# Trying single replacements in a minibinder against an OmpR/PhoB-type protein

The target is a bacterial OmpR/PhoB-type domain-containing protein.

Target sequence: MRDKPHRLKDGDEIQIALCVRIGFVGADATLPLELTGPNRGLRIDTAAKRVFIGGHEMIPPLSVAQYMLLELLLDHKGKVVSRDEIVTAVWAEDEALGVSEQAIDALVRRLRERIAAIDPDHDYVVTVRGHGFRLDNR

Starting binder: HGLINIFRFRLRPDGAVINVIERDAFDGELIAEFTQDVTLRDNELAVKMYRMSIVFTFRDGELVAVTFRDRQNRIRRELPYRVLN

A model of the two together, with the target as the first chain:
Amino acid sequence: MRDKPHRLKDGDEIQIALCVRIGFVGADATLPLELTGPNRGLRIDTAAKRVFIGGHEMIPPLSVAQYMLLELLLDHKGKVVSRDEIVTAVWAEDEALGVSEQAIDALVRRLRERIAAIDPDHDYVVTVRGHGFRLDNR
Amino acid sequence: HGLINIFRFRLRPDGAVINVIERDAFDGELIAEFTQDVTLRDNELAVKMYRMSIVFTFRDGELVAVTFRDRQNRIRRELPYRVLN
Repeated sequence: MRDKPHRLKDGDEIQIALCVRIGFVGADATLPLELTGPNRGLRIDTAAKRVFIGGHEMIPPLSVAQYMLLELLLDHKGKVVSRDEIVTAVWAEDEALGVSEQAIDALVRRLRERIAAIDPDHDYVVTVRGHGFRLDNR
Repeated sequence: HGLINIFRFRLRPDGAVINVIERDAFDGELIAEFTQDVTLRDNELAVKMYRMSIVFTFRDGELVAVTFRDRQNRIRRELPYRVLN
């Protein structure tokens, strides 16, 4: 930790770490998921943090941030989720202060890419111009 | 998970071109990378983020503080920082 004055030089890099480890405490994915529901659309096993699209499990798992975004979109049942709501849900309060607008958009883009890798024929994550994003689940 | 912001400065007489890299603190995954061209004003370089600005404050040409500032330019938090080079 550095509190002394520093004269910046061209090419200097400054790091700020906003580490609030809201720990992933004890992932208890103990029971096999029974895949007995309809073989359509996007579903989450919240206990195991596993994601299925059209009955196909998403592998490798989403990142923590991607999963939290997807869960937020699902929980809104197709209603629009704003960028501010995404920041609040995905990053802890201290981390959220340092999130860029670019980080929000990149997170959404990466989630879209992961979903499209499994089901390229349907746009699950829909941009609602000027308002945010929603999940259009089948 | 955690967030790491890295700011790389290309200095000019009246400000800086600042490359911002955001990474996940746990796995190091790149979240975003972008550049802002920032004018030095009142001995401050302000990088705009989503909710806040990150403001680098200088005194006599030396960096003395890094803070989060809200839209009314009020200090919400002073940030510890590390110079990497």

All structures and outcomes here are computed predictions, not measurements.

## Trial 1: R77A

R77A is predicted to impair binding severely. The binder's R77, on strand 7, forms a salt bridge with D94 in a target helix. Alanine has neither the charge nor the reach to do so, and the variant finds no reliable placement on the target. This suggests that the charge pair helps anchor the complex. The starting design remains the incumbent.

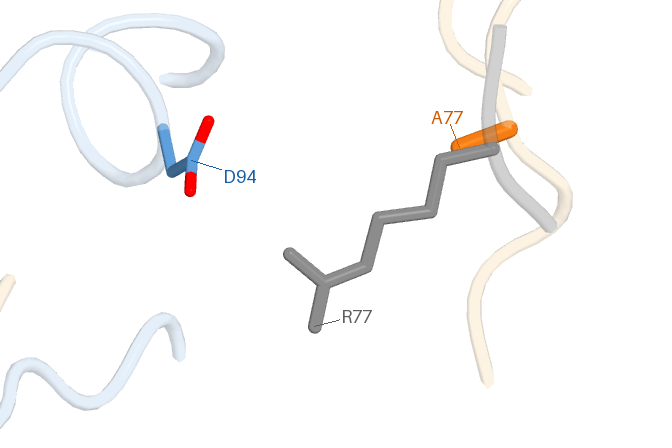
R77A and target D94, with the old side chain in gray, the new one in orange and target residues in blue. These views use one predicted model apiece and draw its polar contacts as dashes; the text follows the consensus of the predictions, so the two can differ.

## Trial 2: H1S

For H1S, predicted affinity shows no real departure from the incumbent. The binder's first residue only grazes the target, and the smaller serine still brushes R21, A65, V90, W91 and E95 while leaving V20, V64 and M68. Binder L3 and P80 also lose their packing on target L18 and M1, at no evident cost. Histidine stays, though it seems dispensable.

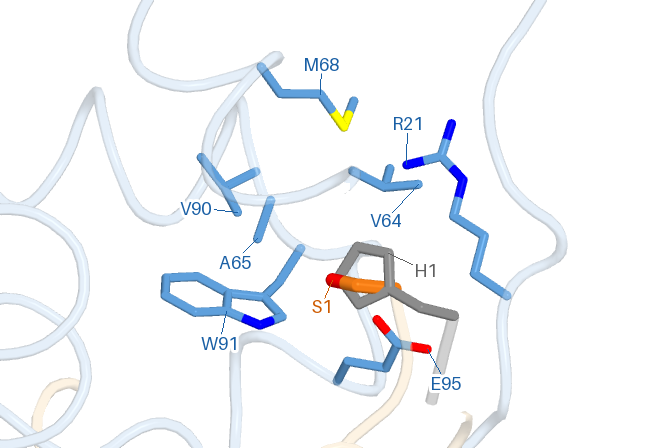
H1S with target R21, V64, A65, M68, V90, W91 and E95.

## Trial 3: R82M

R82M moves predicted binding in neither direction. This binder loop residue hydrogen-bonds to target Q15 backbone to backbone, which methionine does just as arginine did. The positive charge therefore seems unnecessary. Binder P80 again slips off target M1, and the incumbent stands.

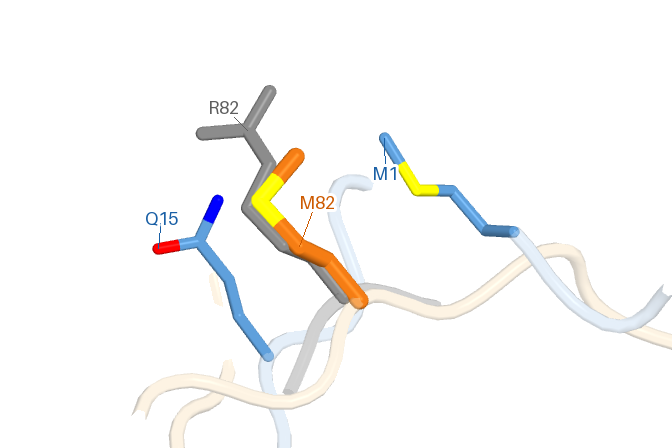
R82M with target M1 and Q15.

## Trial 4: Y50L

The Y50L variant is dropped, as it is expected to bind worse. From a binder loop, Y50 packs against target R83, D84, V87, S100, E101 and I104, and hydrogen-bonds to the backbones of D84 and V99. With leucine, the model cannot settle on a binding arrangement. A shorter side chain lacking the ring and hydroxyl probably cannot fill this broad, partly polar site.

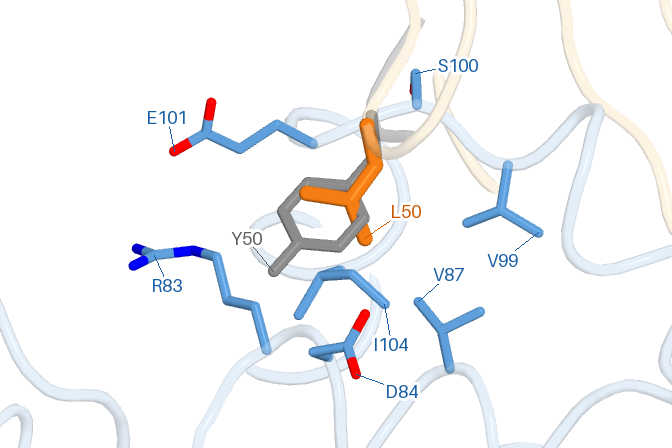
Y50L with target R83, D84, V87, V99, S100, E101 and I104.

## Trial 5: F7N

F7N appears to weaken binding in the model. F7 lies in binder strand 1, pairing its backbone with target I14 while its ring rests on I16. The asparagine variant yields no trustworthy complex. A small polar amide is likely a poor substitute for the ring on this hydrophobic surface, and F7 is retained.

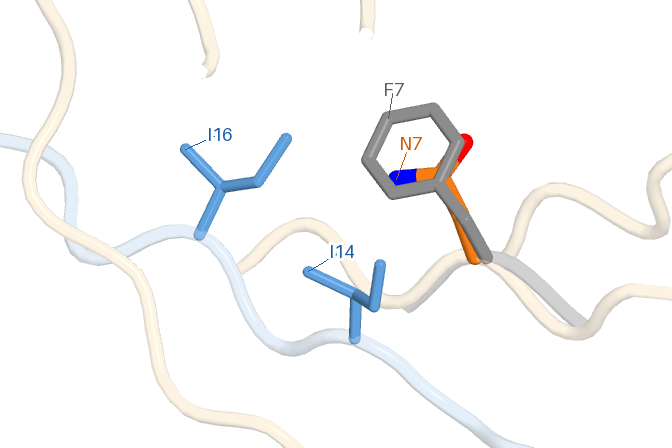
F7N with target I14 and I16.

## Trial 6: I4L

With I4L, computed affinity is about level with the incumbent's. Both residues pack from binder strand 1 onto Q15 and A17 of the target strand. They have the same size and a similar hydrophobic character, so the branch point seems to matter little. Isoleucine stays.

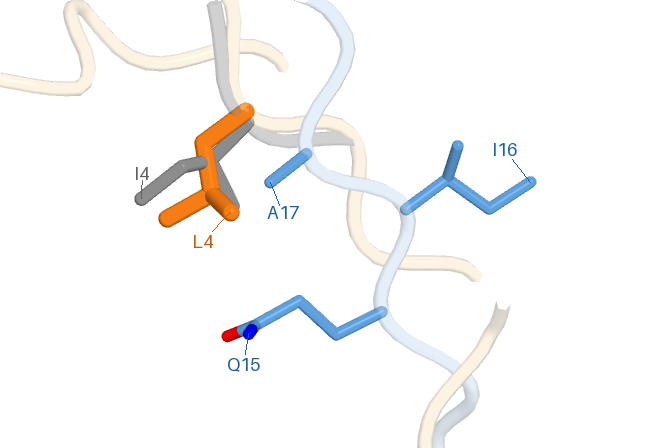
I4L with target Q15, I16 and A17.

## Trial 7: F68A

F68A shifts predicted binding upward. On binder strand 6, F68 packs against target L18, L97 and G98, whereas alanine keeps only L97. Elsewhere, binder M49 gains packing on target G98, and P80 loses target M1. One reading is that the ring crowds this spot and its removal lets the partners settle together, so touching more residues need not mean fitting better. F68A becomes the incumbent.

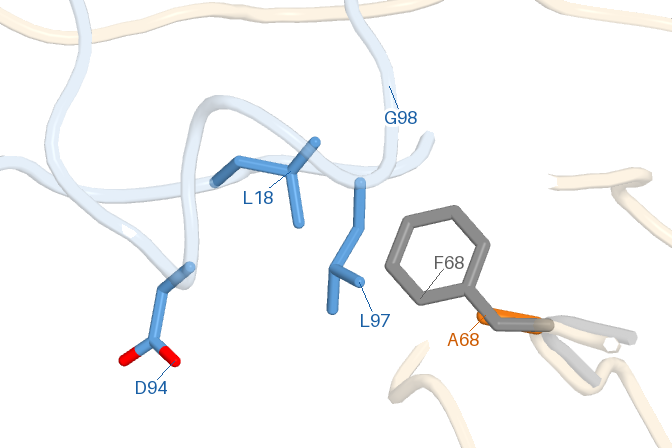
F68A with target L18, D94, L97 and G98.

## Trial 8: L11F

The L11F variant brings no predicted gain or loss. At the end of binder strand 1, L11 packs on the target loop at L8, K9 and D10. Phenylalanine gives up the packing on D10 but keeps the rest, including a hydrogen bond from its own backbone to D10. The site seems to accept a larger hydrophobic group without rewarding it, and leucine stays.

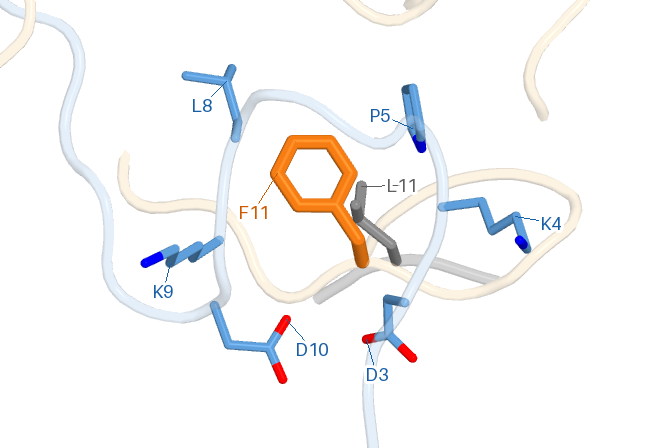
L11F with target D3, K4, P5, L8, K9 and D10.

## Trial 9: H1Y

H1Y appears to impair modelled binding. In the incumbent, binder H1 now packs on V64 and M68 of a target helix, and tyrosine does the same, so the contacts do not explain the decline. Since serine was tolerated earlier, extra bulk may be the problem. The replacement is set aside.

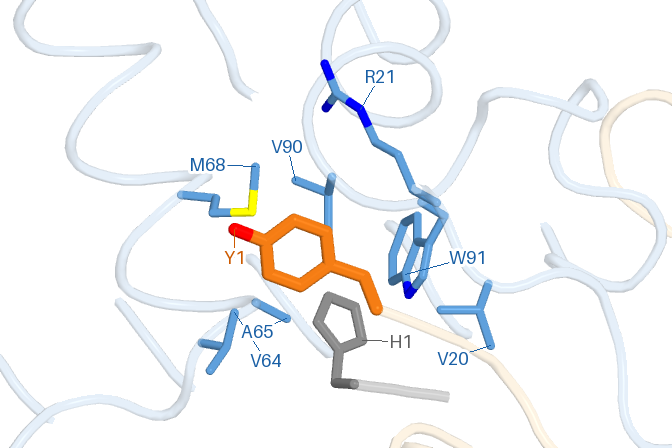
H1Y with target V20, R21, V64, A65, M68, V90 and W91.

## Trial 10: F7L

For F7L, predicted affinity declines from the incumbent. Leucine preserves the backbone pairing with target I14 and the packing on I16. Around it, binder I54 gains contact with target I16, while binder L3 and L63 lose target L18 and I14. Together with F7N, this suggests that hydrophobicity alone is insufficient and the ring's size or shape matters. F7 stays.

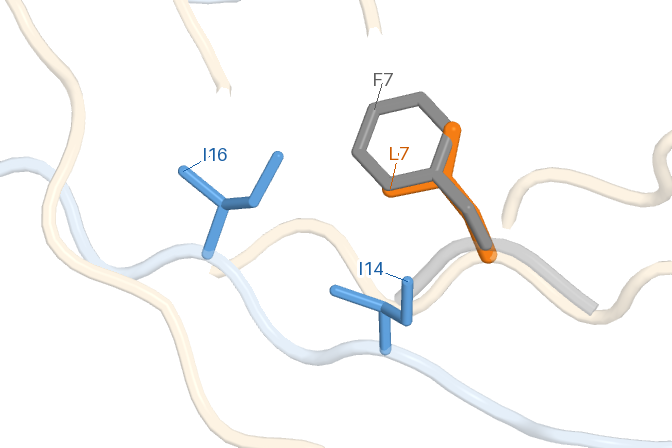
F7L with target I14 and I16.

## Trial 11: R82F

R82F sends predicted binding downward. The backbone bond to target Q15 survives, but binder L3 and I4 lose their packing on target L18 and A17. Because methionine was tolerated, lost charge is an unlikely cause. A rigid ring may disturb the fit along the target strand where a flexible chain does not. The incumbent is unchanged.

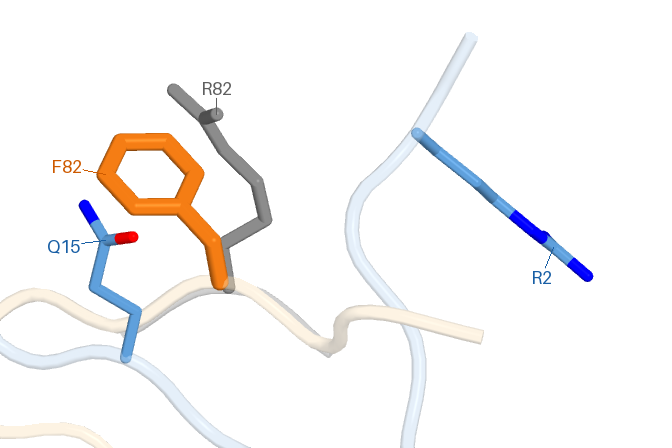
R82F with target R2 and Q15.

## Trial 12: I6R

The I6R variant is expected to bind about as well as the incumbent. On binder strand 1, I6 packs against target E13 and Q15. Arginine leaves E13, forming no salt bridge there, but packs on Q15 and hydrogen-bonds to it. Binder H1 also gains a hydrogen bond to the backbone of target V90. These exchanges seem to balance out, and I6 remains.

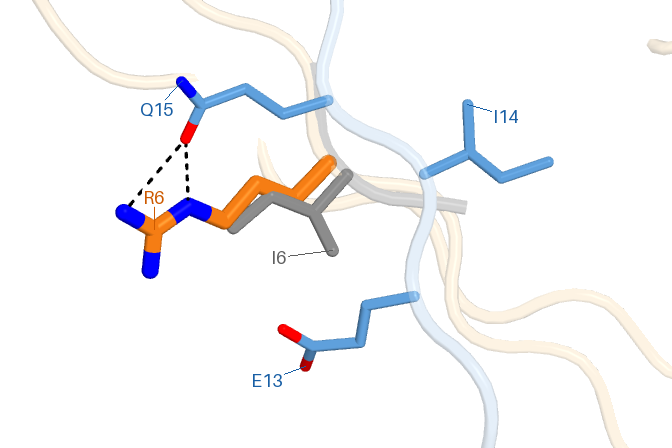
I6R with target E13, I14 and Q15.

## Trial 13: I54Q

I54Q appears to improve binding in the model. In the incumbent, this residue on binder strand 5 only skims target I16 and L97. Glutamine lightly touches L18 and G98 as well, but makes no firm contact. Its longer, unbranched chain may fit the space more easily, though the contacts leave the gain largely unexplained. F68A/I54Q is now the incumbent.

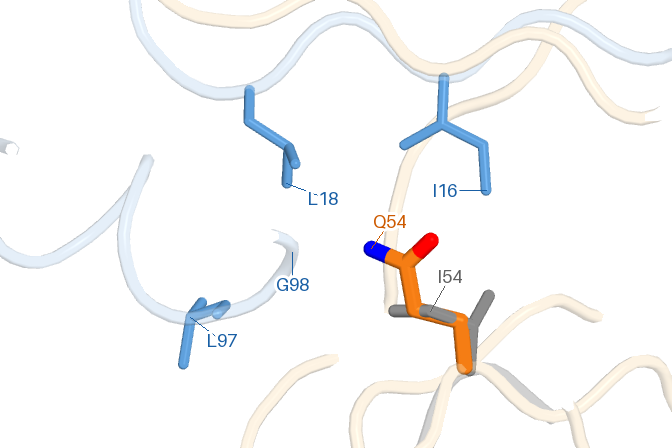
I54Q with target I16, L18, L97 and G98.

## Trial 14: G2F

With G2F, computed affinity falls below the incumbent's. G2, in the binder's opening loop, lies lightly against target L18, C19, V20 and E95. Phenylalanine packs on C19, but the added contact brings no net benefit. The loop may need glycine's small size or backbone freedom, and G2 is kept.

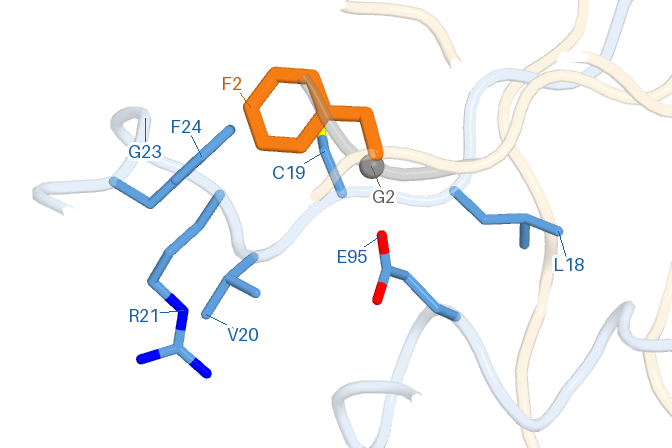
G2F with target L18, C19, V20, R21, G23, F24 and E95.

## Trial 15: M52T

M52T moves predicted binding upward. From the binder loop that also carries Y50, M52 packs on target L97. Threonine keeps that packing and adds a hydrogen bond to the L97 backbone, although binder M49 loses target G98. A compact side chain with both a methyl and a hydroxyl plausibly suits a hydrophobic residue with an accessible backbone. The incumbent becomes F68A/I54Q/M52T.

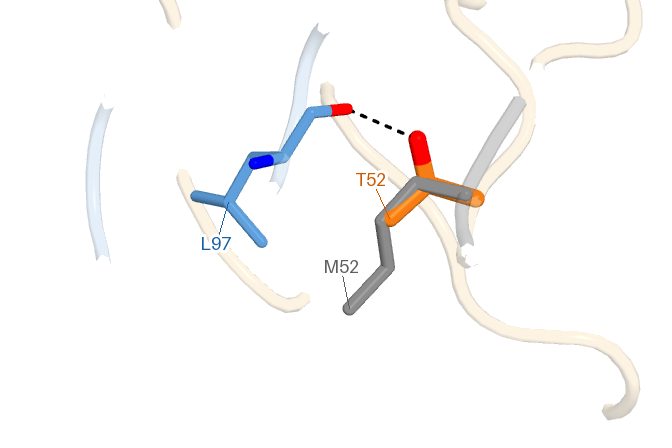
M52T with target L97.

## Trial 16: E22Q

The E22Q variant is predicted to bind neither better nor worse. On binder strand 2, E22 packs on target S100 and hydrogen-bonds to its side chain and backbone. Glutamine keeps the side-chain bond, loses the packing and bonds to the backbone of target G98 instead, while binder M49 regains G98. Hydrogen bonding seems to matter more here than charge. E22 stays.

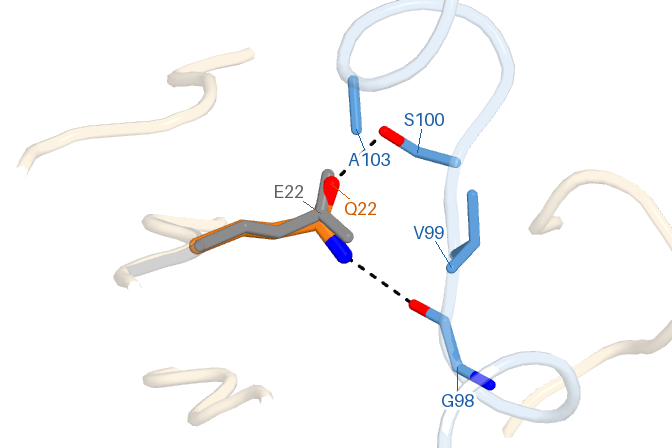
E22Q with target G98, V99, S100 and A103.

## Trial 17: N85D

N85D appears to have little effect on modelled binding. The binder's last residue hydrogen-bonds to target D12, whereas aspartate holds no lasting contact, perhaps because the like charges repel. This terminal bond seems to contribute little, and the incumbent stands.

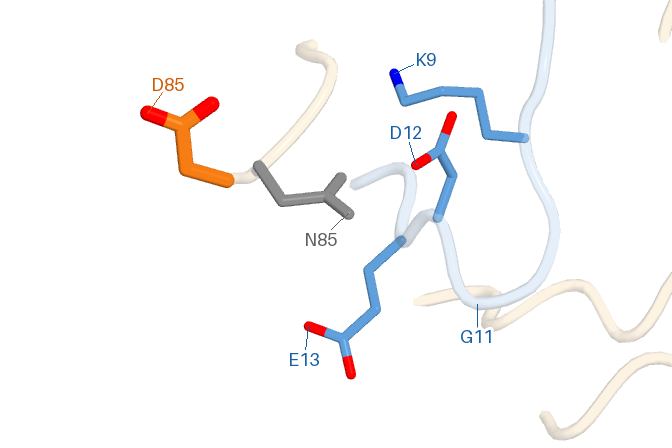
N85D with target K9, G11, D12 and E13.

## The final design

The best design carries F68A/I54Q/M52T. It is predicted to bind far better than the starting design, and its interface is modelled with confidence.

Final binder: HGLINIFRFRLRPDGAVINVIERDAFDGELIAEFTQDVTLRDNELAVKMYRTSQVFTFRDGELVAVTARDRQNRIRRELPYRVLN

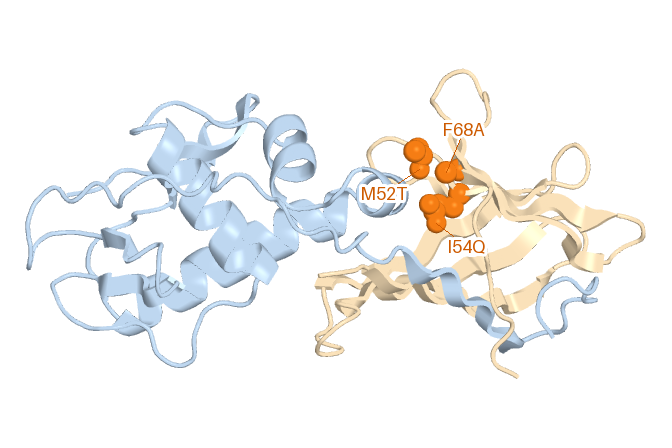
The final complex, with the target in pale blue, the binder in pale orange and side chains that differ from the start as orange spheres.

## What this target wants

The predictions favor a binder that pairs strand 1 with the target backbone from G11 to L18, with further backbone bonds from binder positions 82 and 84. Among the side chains tested, they favor phenylalanine at 7 against target I16, tyrosine at 50 among target R83, D84, V87 and I104, and arginine at 77 for the salt bridge to target D94. Binder R51 also pairs with target D84, though its contribution is untested.

The predicted gains all lie around target L97 and G98, where bulky hydrophobic binder residues give way to smaller or more polar ones: alanine at 68, glutamine at 54 and a hydrogen-bonding threonine at 52.

Binder positions 4, 6, 11, 22 and 85 tolerate the replacements tried, as do 1 with serine and 82 with methionine. The predictions argue against tyrosine at 1, phenylalanine at 2 or 82, smaller nonaromatic residues at 7 or 50, and above all the loss of R77.